Researcher: The target is a putative bacilliredoxin of the YphP/YqiW family from Chitinophaga.

Target sequence: MPYSPLLIKPFRDELMDVGVKELLTPEEVDKIMAQDGTTLVVINSVCGCAAGMARPAIRMVMENAGVKKPDRVVSVFAGQDLEATARFRNYIADIPPSSPSIAMFKDRELIYFLPKHRIEGRDAHALAEELTGVFEEFLAV

Starting minibinder sequence: GAATDRLVSSPEFKAALREELASFLRRVARGGFAALASEDDDDNGALDELEFITILMEMVLRNQ

The two are predicted to dock like this:
């Protein structure tokens, strides 16, 4: 069962404050996943590695004006927004579930996936550098 | 940001956090850490909830 909305709000706001759009329903997920161009999907979580690694890394790349960003940066919140998260995972059904995780799509094709075990224990600066490199590789037309 | 600082300083937030901590402690006292369950397969149980509560408590303390 999801935690209290009040208690979760700081974790939602951390991403929304840097321009990440939350997807709260399966319909919102379907609308985003139907788009061509580039989409970064952050699978948010209450866990410590989301708080210490994943969300700070996203903030670093989103706040860096020198980094070119995907056309859309969105999130689903694992353990909280259950239906939206499950719907998104149907688009990557061949990947075992883990949260937090980060996926990137180009023209509706999954081109990059970072599971929890590759986030856990890493320096957030190192994750931000990895994401920057992914953006440089796949956003250059 | 300012909206988050206002939220975590509010009596409503602090009351919700106290209730969540109390609920967590009652569940541990009843059945130990094994009785705590994740909402899905990729979330850890008691350790994730403890970390979650700890992070929120730090936010409250920073904004006093």
């Amino acid at each position: 069962m999801p935690y209290s909305p009040l208690l979760i709000k700081p974790f939602r706001d951390e991403l929304m404050d840097v321009g990440v759009k939350e997807l709260l329903t399966p319909e919102e997920v379907d609308k985003i996943m139907a788009q061509d161009g580039t989409t970064l999907v952050v699978i948010n979580s209450v866990c410590g590695c989301a708080a210490g690694m994943a969300r700070p890394a996203i903030r670093m790349v989103m706040e860096n004006a020198g980094v070119k960003k995907p056309d859309r940066v969105v999130s689903v919140f694992a353990g909280q927004d259950l239906e939206a998260t499950a719907r998104f995972r149907n688009y990557i059904a061949d990947i075992p579930p883990s949260s937090p995780s980060i996926a990137m799509f180009k023209d509706r094709e999954l081109i990059y996936f970072l599971p929890k075990h590759r986030i856990e224990g890493r320096d957030a600066h190192a994750l931000a550098e990895e994401l920057t490199g992914v953006f440089e590789e796949f956003l250059a037309v | 940001g300012a909206a988050t600082d206002r939220l975590v300083s509010s009596p409503e937030f602090k009351a919700a956090l106290r209730e969540e901590l109390a609920s967590f402690l009652r569940r541990v006292a009843r059945g130990g850490f094994a009785a705590l369950a994740s909402e899905d397969d990729d979330d850890n149980g008691a350790l994730d909830e403890l970390e979650f509560i700890t992070i929120l408590m730090e936010m409250v303390l920073r904004n006093q």

Modeller: Every structure and binding outcome here is a computed prediction, not a measurement.

Researcher: The first candidate changes binder Asn44 to Gln, Leu56 to Lys and Met59 to Gly. Loop residue Asn44 grazes target Lys116. In helix 4, Leu56 rests on target Leu7 and Phe11, and Met59 on target Pro10 and Phe11. What outcome would you anticipate?

Modeller: A large predicted decline, with no reliable placement on the target. Putting a charge against nonpolar residues while removing a neighbouring side chain probably spoils the packing, though the mutations' effects cannot be separated.

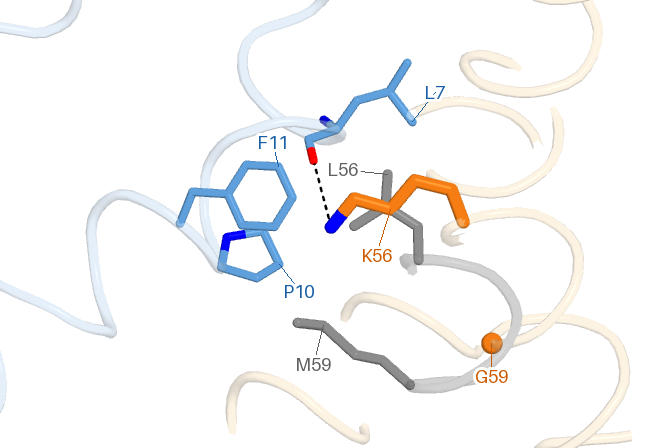
Binder Leu56 to Lys and Met59 to Gly beside target Leu7, Pro10 and Phe11, with old side chains gray, new ones orange and target residues blue. In every panel, a dashed line is a polar contact in that particular model; the text counts only contacts that most of the models share.

Researcher: Next come Phe13 to Lys, Ala16 to Gly and Phe52 to Glu. In helix 2, Phe13 covers target Leu6, Leu7 and Pro10, and Ala16 meets target Leu7. Phe52, in helix 4, contacts target Tyr3, Leu7, Ile8, Phe11 and Val46. Would binding suffer?

Modeller: Yes, predicted binding suffers badly, and no dependable pose emerges. A likely reason is that Lys and Glu would have to shed water against a surface offering little to satisfy their charges.

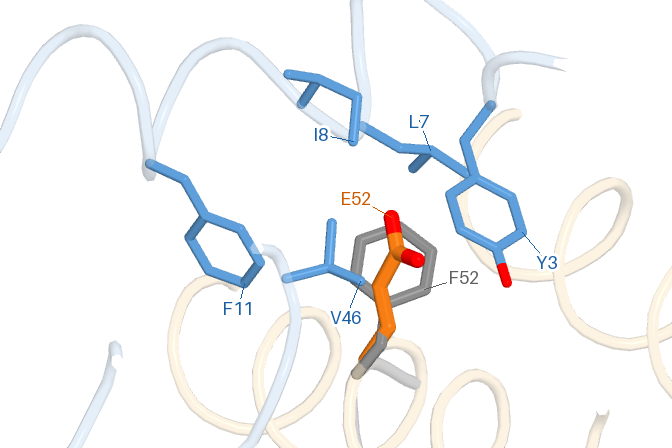
Binder Phe52 to Glu, laid onto the earlier design's pose, with target Tyr3, Leu7, Ile8, Phe11 and Val46.

Researcher: Does Leu56 to Phe alone, where the leucine meets target Leu7 and Phe11, favour binding or disfavour it?

Modeller: It strongly disfavours predicted binding, leaving the binder's position uncertain. Being hydrophobic is apparently not enough here: the rigid ring may be too large for the space leucine fills.

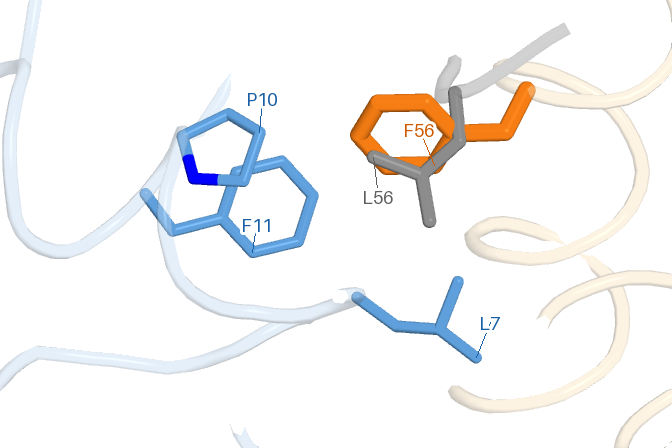
Binder Leu56 to Phe beside target Leu7, Pro10 and Phe11.

Researcher: Take Gly1 to Ser with Asp42 to Glu. Gly1 has no lasting target contact, while loop residue Asp42 forms a salt bridge with target Arg89 and a hydrogen bond to target Ser99. Is the pair likely to strengthen binding?

Modeller: Yes, the prediction improves, making this the best design so far. Ser1 brushes target Asp17, and Glu42 lies against target Ser98. Binder Asp43 takes over the Arg89 bridge and meets target Ala78, while binder Asn44 hydrogen-bonds to the backbone of target Met1. The longer acid may let the loop settle differently, but neither mutation is isolated.

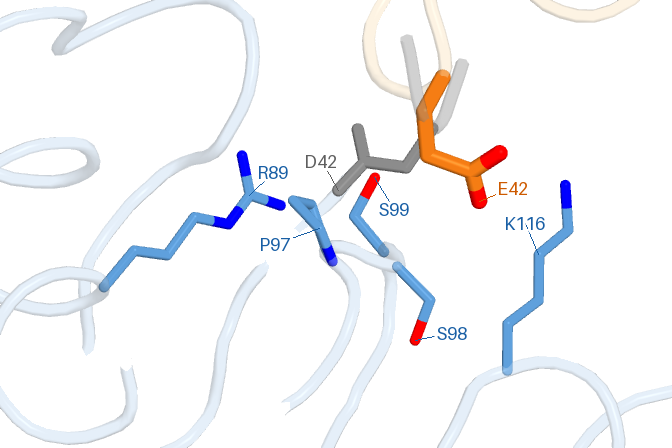
Binder Asp42 to Glu with target Arg89, Pro97, Ser98, Ser99 and Lys116.

Researcher: On that design, consider Asn44 to Ala and Phe52 to Trp. Asn44 hydrogen-bonds to target Gln80 and the backbones of Met1 and Gly79, and touches target Tyr3. Phe52 still spans target Tyr3, Leu7, Ile8, Phe11 and Val46. Would you expect these to help engagement?

Modeller: No, they are expected to hinder it severely. Ala44 only skims target Tyr3, and Trp52 keeps the old contacts except target Ile8. Lost hydrogen bonds, a bulkier ring or both could be responsible.

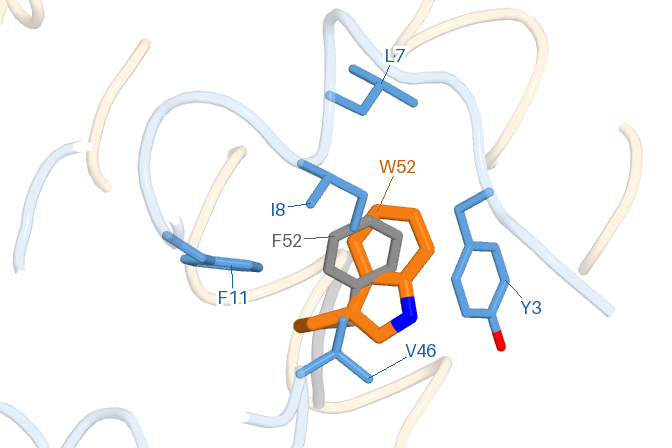
Binder Phe52 to Trp among target Tyr3, Leu7, Ile8, Phe11 and Val46.

Researcher: Rank Phe13 to Leu, replacing the ring over target Leu6, Leu7 and Pro10, against the best design so far. Which is predicted to bind more strongly?

Modeller: The best design so far, by a wide predicted margin. Leu13 keeps target Leu6 and Pro10 but misses Leu7. The binder's loop also shifts, passing the bridge with target Arg89 from Asp43 to Glu42. Leucine probably lacks the breadth to cover this patch.

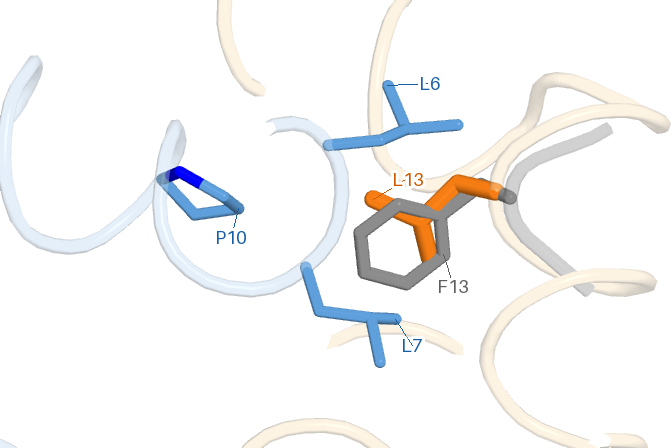
Binder Phe13 to Leu beside target Leu6, Leu7 and Pro10.

Researcher: What would you anticipate from Glu42 to Phe with Phe52 to Ile? Glu42 leans on target Ser98, and Phe52 fills the hydrophobic patch around target Phe11.

Modeller: A steep decline in modelled binding. Phe42 lies against target Arg89 and Pro97, with its backbone hydrogen-bonded to target Ser99. Ile52 retains target Tyr3, Phe11 and Val46. Elsewhere, binder Asn44 loses target Gln80, and binder Asp48 loses target Cys47. Either a disturbed loop or isoleucine's branching near the helix backbone might explain it.

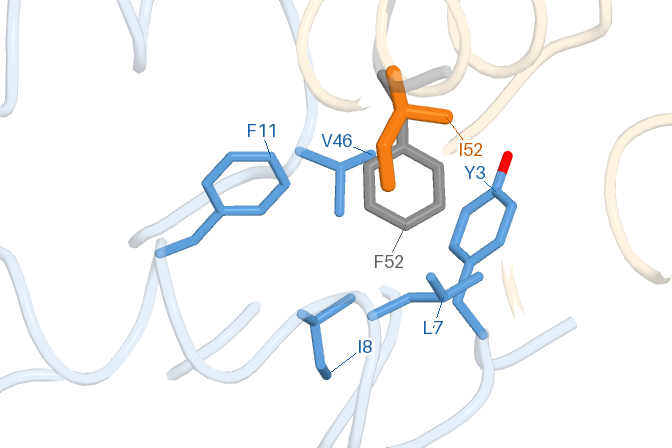
Binder Phe52 to Ile among target Tyr3, Leu7, Ile8, Phe11 and Val46.

Researcher: If Phe52 to Met were made alone, in that same patch, would binding suffer?

Modeller: No, predicted binding actually improves, and Met52 is carried forward. It touches target Tyr3, Phe11 and Val46, just as isoleucine does, so giving up target Leu7 and Ile8 here need not be costly. Binder Asp48 gains a salt bridge with target Lys116, and binder Ile55 reaches target Ala51. A flexible, unbranched side chain may let helix 4 seat more comfortably.

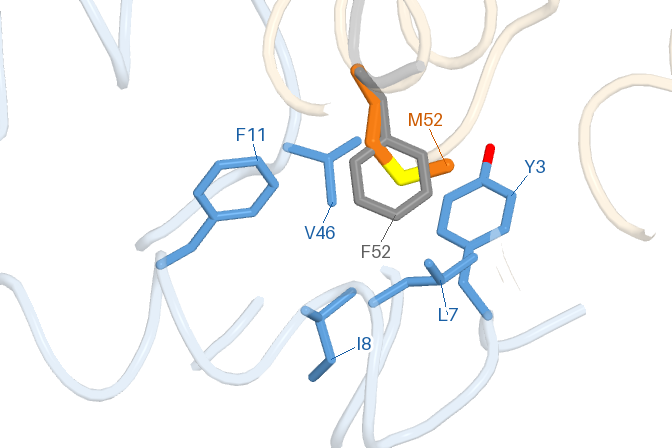
Binder Phe52 to Met among target Tyr3, Leu7, Ile8, Phe11 and Val46.

Researcher: Now Ser38 to Asp and Asp48 to Pro. Ser38, in helix 3, makes no consistent contact. Asp48, in helix 4, touches target Cys47 and pairs with target Lys116. Does this favour binding or disfavour it?

Modeller: Neither, the prediction suggests, so these are not kept. Asp38 stays unengaged, Pro48 retains target Cys47, and binder Leu7 picks up target Leu6. The lost salt bridge seems dispensable, or its loss is offset.

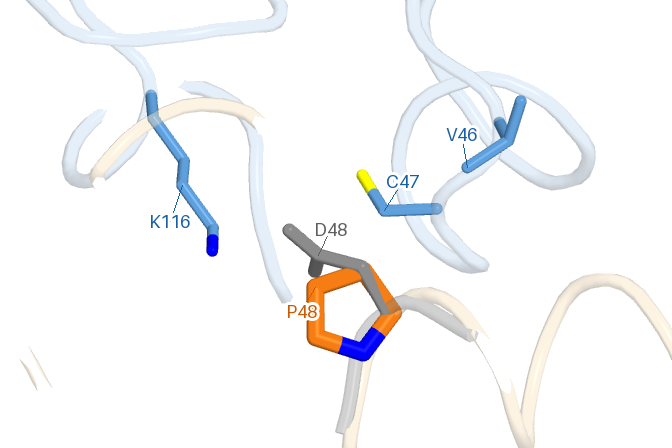
Binder Asp48 to Pro beside target Val46, Cys47 and Lys116.

Researcher: Is Leu56 to Tyr, at the contact with target Leu7 and Phe11, likely to strengthen binding?

Modeller: No, it is predicted to weaken it. Tyr56 touches target Leu7, Pro10 and Phe11 and hydrogen-bonds to that leucine's backbone. However, binder Phe13, Asp48 and Ile55 lose target Pro10, Lys116 and Phe11, respectively. As with phenylalanine here, a ring probably crowds its neighbours.

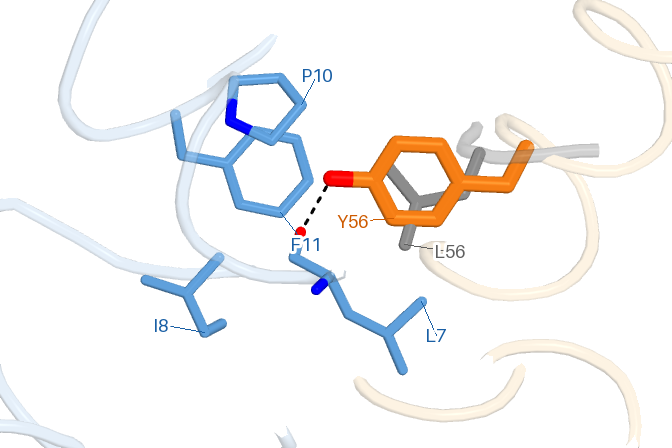
Binder Leu56 to Tyr beside target Leu7, Ile8, Pro10 and Phe11.

Researcher: Would you expect Asn44 to Trp to help engagement? The asparagine sits against target Tyr3 and Gly79 and hydrogen-bonds to the backbones of target Met1 and Gly79.

Modeller: No, it hinders modelled engagement. Trp44 finds no stable partner, and the salt bridges to target Arg89 and Lys116 disappear. Binder Ser1 gains a hydrogen bond to target Asp17, and binder Met59 reaches target Phe11, apparently without compensating. A small amide probably suits these backbone groups better than a bulky ring.

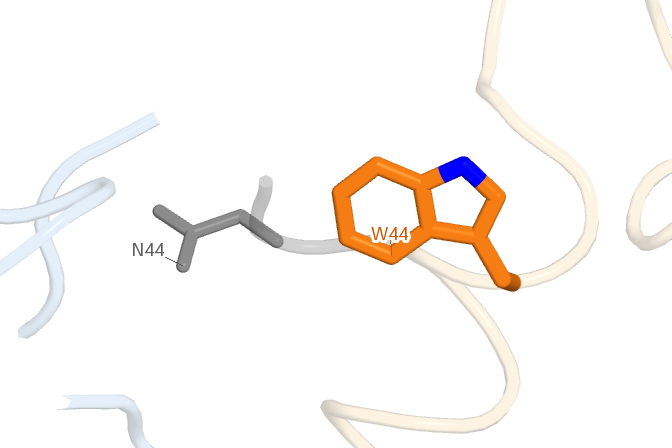
Binder Asn44 to Trp, with the old binder laid onto the new pose and no target residue near enough to draw.

Researcher: Rank Phe13 to Lys plus Glu20 to Met against the best design so far. Phe13 covers target Leu6, Leu7 and Pro10, and Glu20, also in helix 2, meets target Tyr3 and Leu7.

Modeller: The best design so far is predicted to bind far more strongly. Met20 preserves the old contacts, but Lys13 keeps only target Leu6. Binder Leu17 loses target Leu7, and binder Met59 loses target Pro10. Removing the ring is the likelier cause, given the result for Phe13 to Leu, though Met20 may contribute.

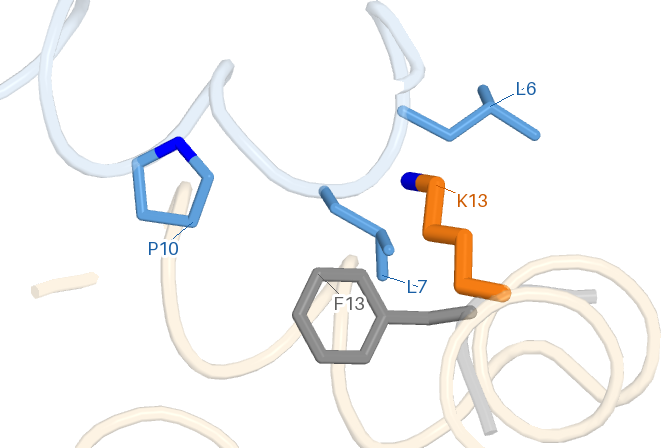
Binder Phe13 to Lys beside target Leu6, Leu7 and Pro10.

Researcher: What would you anticipate from Glu20 to Gln alone, where the glutamate rests on target Tyr3 and Leu7?

Modeller: Essentially no predicted change, so Glu20 stays. Gln20 makes the same contacts, and binder Leu7 adds target Leu6. This position seems to contribute through packing more than charge.

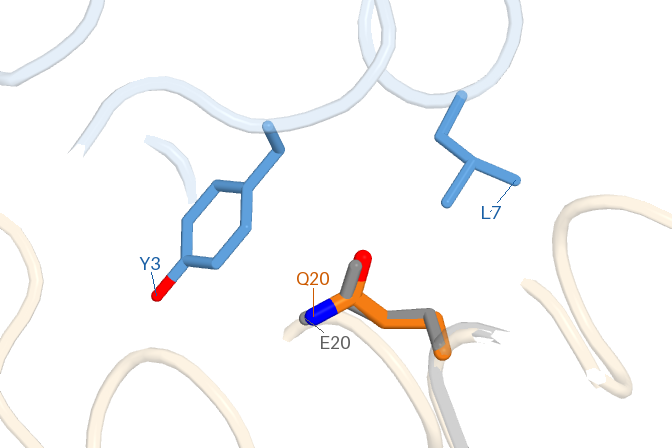
Binder Glu20 to Gln beside target Tyr3 and Leu7.

Researcher: Suppose Ser10 to Thr, Gly31 to Tyr and Asp48 to Phe are made together. Ser10, in a loop, and Gly31, in helix 2, lack persistent contacts, while Asp48 meets target Cys47 and Lys116. Would binding suffer?

Modeller: No, computed binding improves, and all three enter the best design so far. Thr10 and Tyr31 remain unengaged. Phe48 gives up the salt bridge and lies on target Val46 and Cys47. Binder Glu42 gains target Pro97 and a backbone hydrogen bond to target Ser99, and binder Met59 gains target Phe11, although binder Asn44 loses some packing. Extra nonpolar coverage by Phe48 is a plausible explanation, but no candidate isolates it.

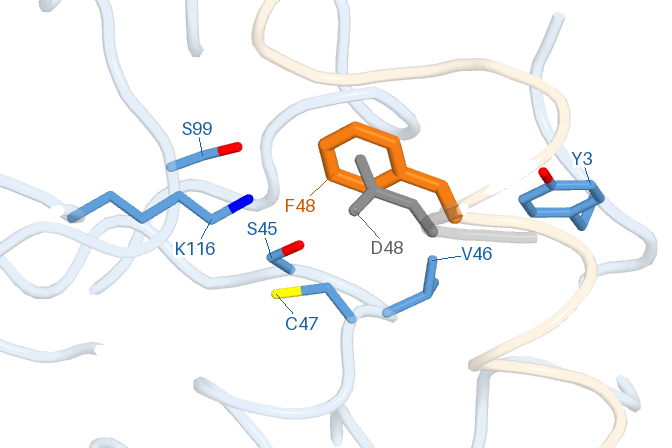
Binder Asp48 to Phe with target Tyr3, Ser45, Val46, Cys47, Ser99 and Lys116.

Researcher: Does Asp43 to Lys favour binding or disfavour it? This loop aspartate touches target Ala78, bridges to target Arg89 and hydrogen-bonds to target Ser99.

Modeller: It disfavours predicted binding. Lys43 holds no regular contact, and binder Glu42 loses its bond to target Ser99, though binder Asn44 regains contacts with target Tyr3, Gly79 and Gln80. The reversed charge probably turns attraction to the arginine into repulsion.

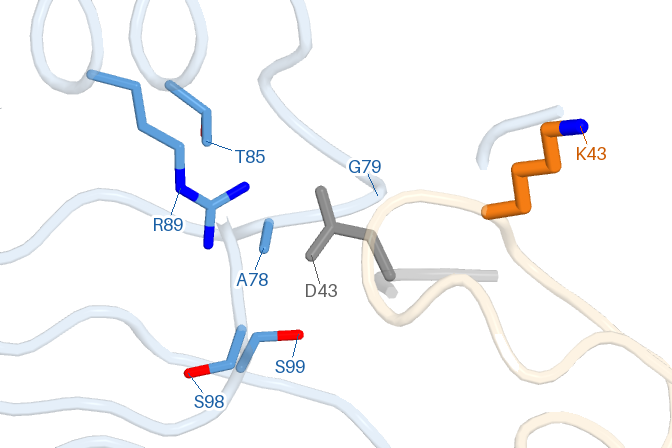
Binder Asp43 to Lys with target Ala78, Gly79, Thr85, Arg89, Ser98 and Ser99.

Researcher: Consider Leu17 to Ala, Glu42 to Asp and Glu49 to Arg. Leu17, in helix 2, touches target Leu7; Glu42 meets target Pro97 and Ser99; and Glu49, in helix 4, rests on target Tyr3. Are these likely to strengthen binding?

Modeller: No, predicted binding is much weaker. Ala17 scarcely reaches target Leu7, and Asp42 disengages. Arg49 keeps target Tyr3 and hydrogen-bonds to the backbone of target Met1, while binder Glu20 loses that tyrosine. The shortened side chains may leave gaps, but their share of the decline is unclear.

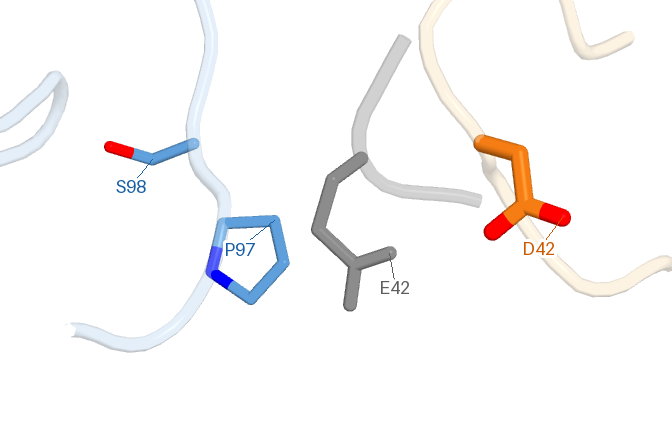
Binder Glu42 to Asp beside target Pro97 and Ser98.

Researcher: Would you expect Glu12 to Phe, Glu51 to Ser and Leu56 to Lys to help engagement? Glu12, in helix 2, grazes target Leu6. Glu51, in helix 4, touches target Cys47 and hydrogen-bonds to the backbone of target Gly48. Leu56 sits on target Leu7 and Phe11.

Modeller: No, they are predicted to hinder it greatly, and no trustworthy bound arrangement appears. Both candidates containing Lys56 behave this way, which suggests a penalty for burying charge, though each carries other mutations.

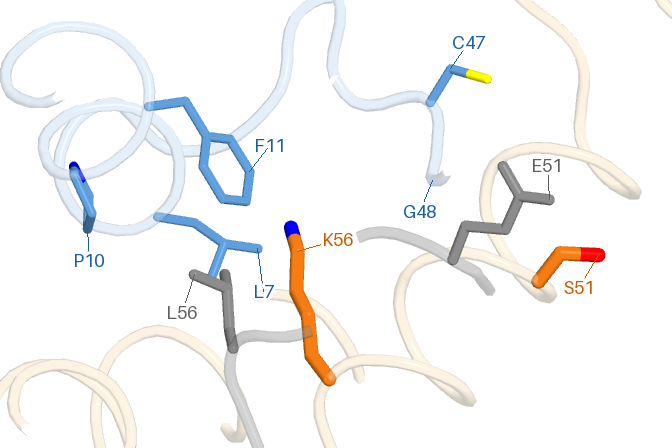
Binder Leu56 to Lys and Glu51 to Ser with target Leu7, Pro10, Phe11, Cys47 and Gly48.

Researcher: Rank Phe13 to Gly with Phe48 to Tyr against the best design so far. Phe13 lies over target Leu6, Leu7 and Pro10, and Phe48 over target Val46 and Cys47.

Modeller: The best design so far has much stronger predicted binding, and the candidate cannot be placed with confidence. Glycine removes the ring and may loosen helix 2. That could account for the decline, so Tyr48 cannot be judged separately.

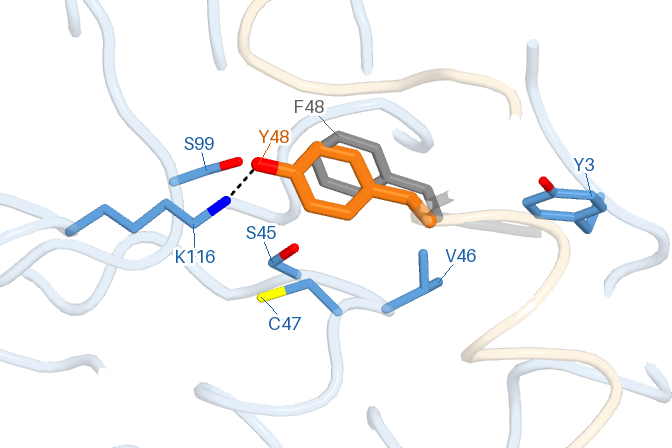
Binder Phe48 to Tyr with target Tyr3, Ser45, Val46, Cys47, Ser99 and Lys116.

Researcher: Which design ranks highest overall?

Modeller: The one carrying Gly1 to Ser, Ser10 to Thr, Gly31 to Tyr, Asp42 to Glu, Asp48 to Phe and Phe52 to Met. Its interface is confidently modelled, and it is predicted to bind far better than the start.

Its sequence is: SAATDRLVSTPEFKAALREELASFLRRVARYGFAALASEDDEDNGALFELEMITILMEMVLRNQ

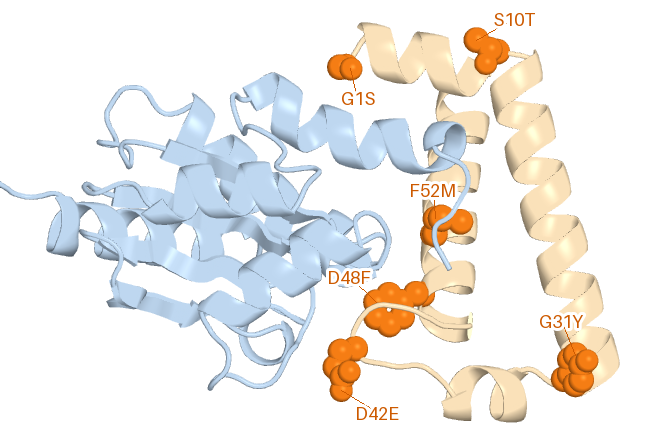
The whole final complex, with the target pale blue, the binder pale orange and side chains that differ from the start as orange spheres.

Researcher: What does this target want from a binder?

Modeller: The predictions favour closely fitted hydrophobic coverage of target Tyr3, Leu6, Leu7, Pro10, Phe11 and Val46. On the binder, that means a broad phenylalanine at 13, a flexible methionine at 52 and leucine rather than an aromatic at 56, supported by Ala16, Leu17, Ile55 and Met59. Binder Phe48 extends the coverage over target Val46 and Cys47, though its benefit is seen only in combination.

In the binder's loop, they favour an acid at 43 facing target Arg89, a small polar residue such as asparagine at 44 and, less certainly, glutamate at 42. Binder position 20 accepts either glutamate or glutamine.

They argue against charges at binder positions 13, 52 and 56, a smaller side chain at 13, a positive charge at 43, and bulky rings at 44 or 56.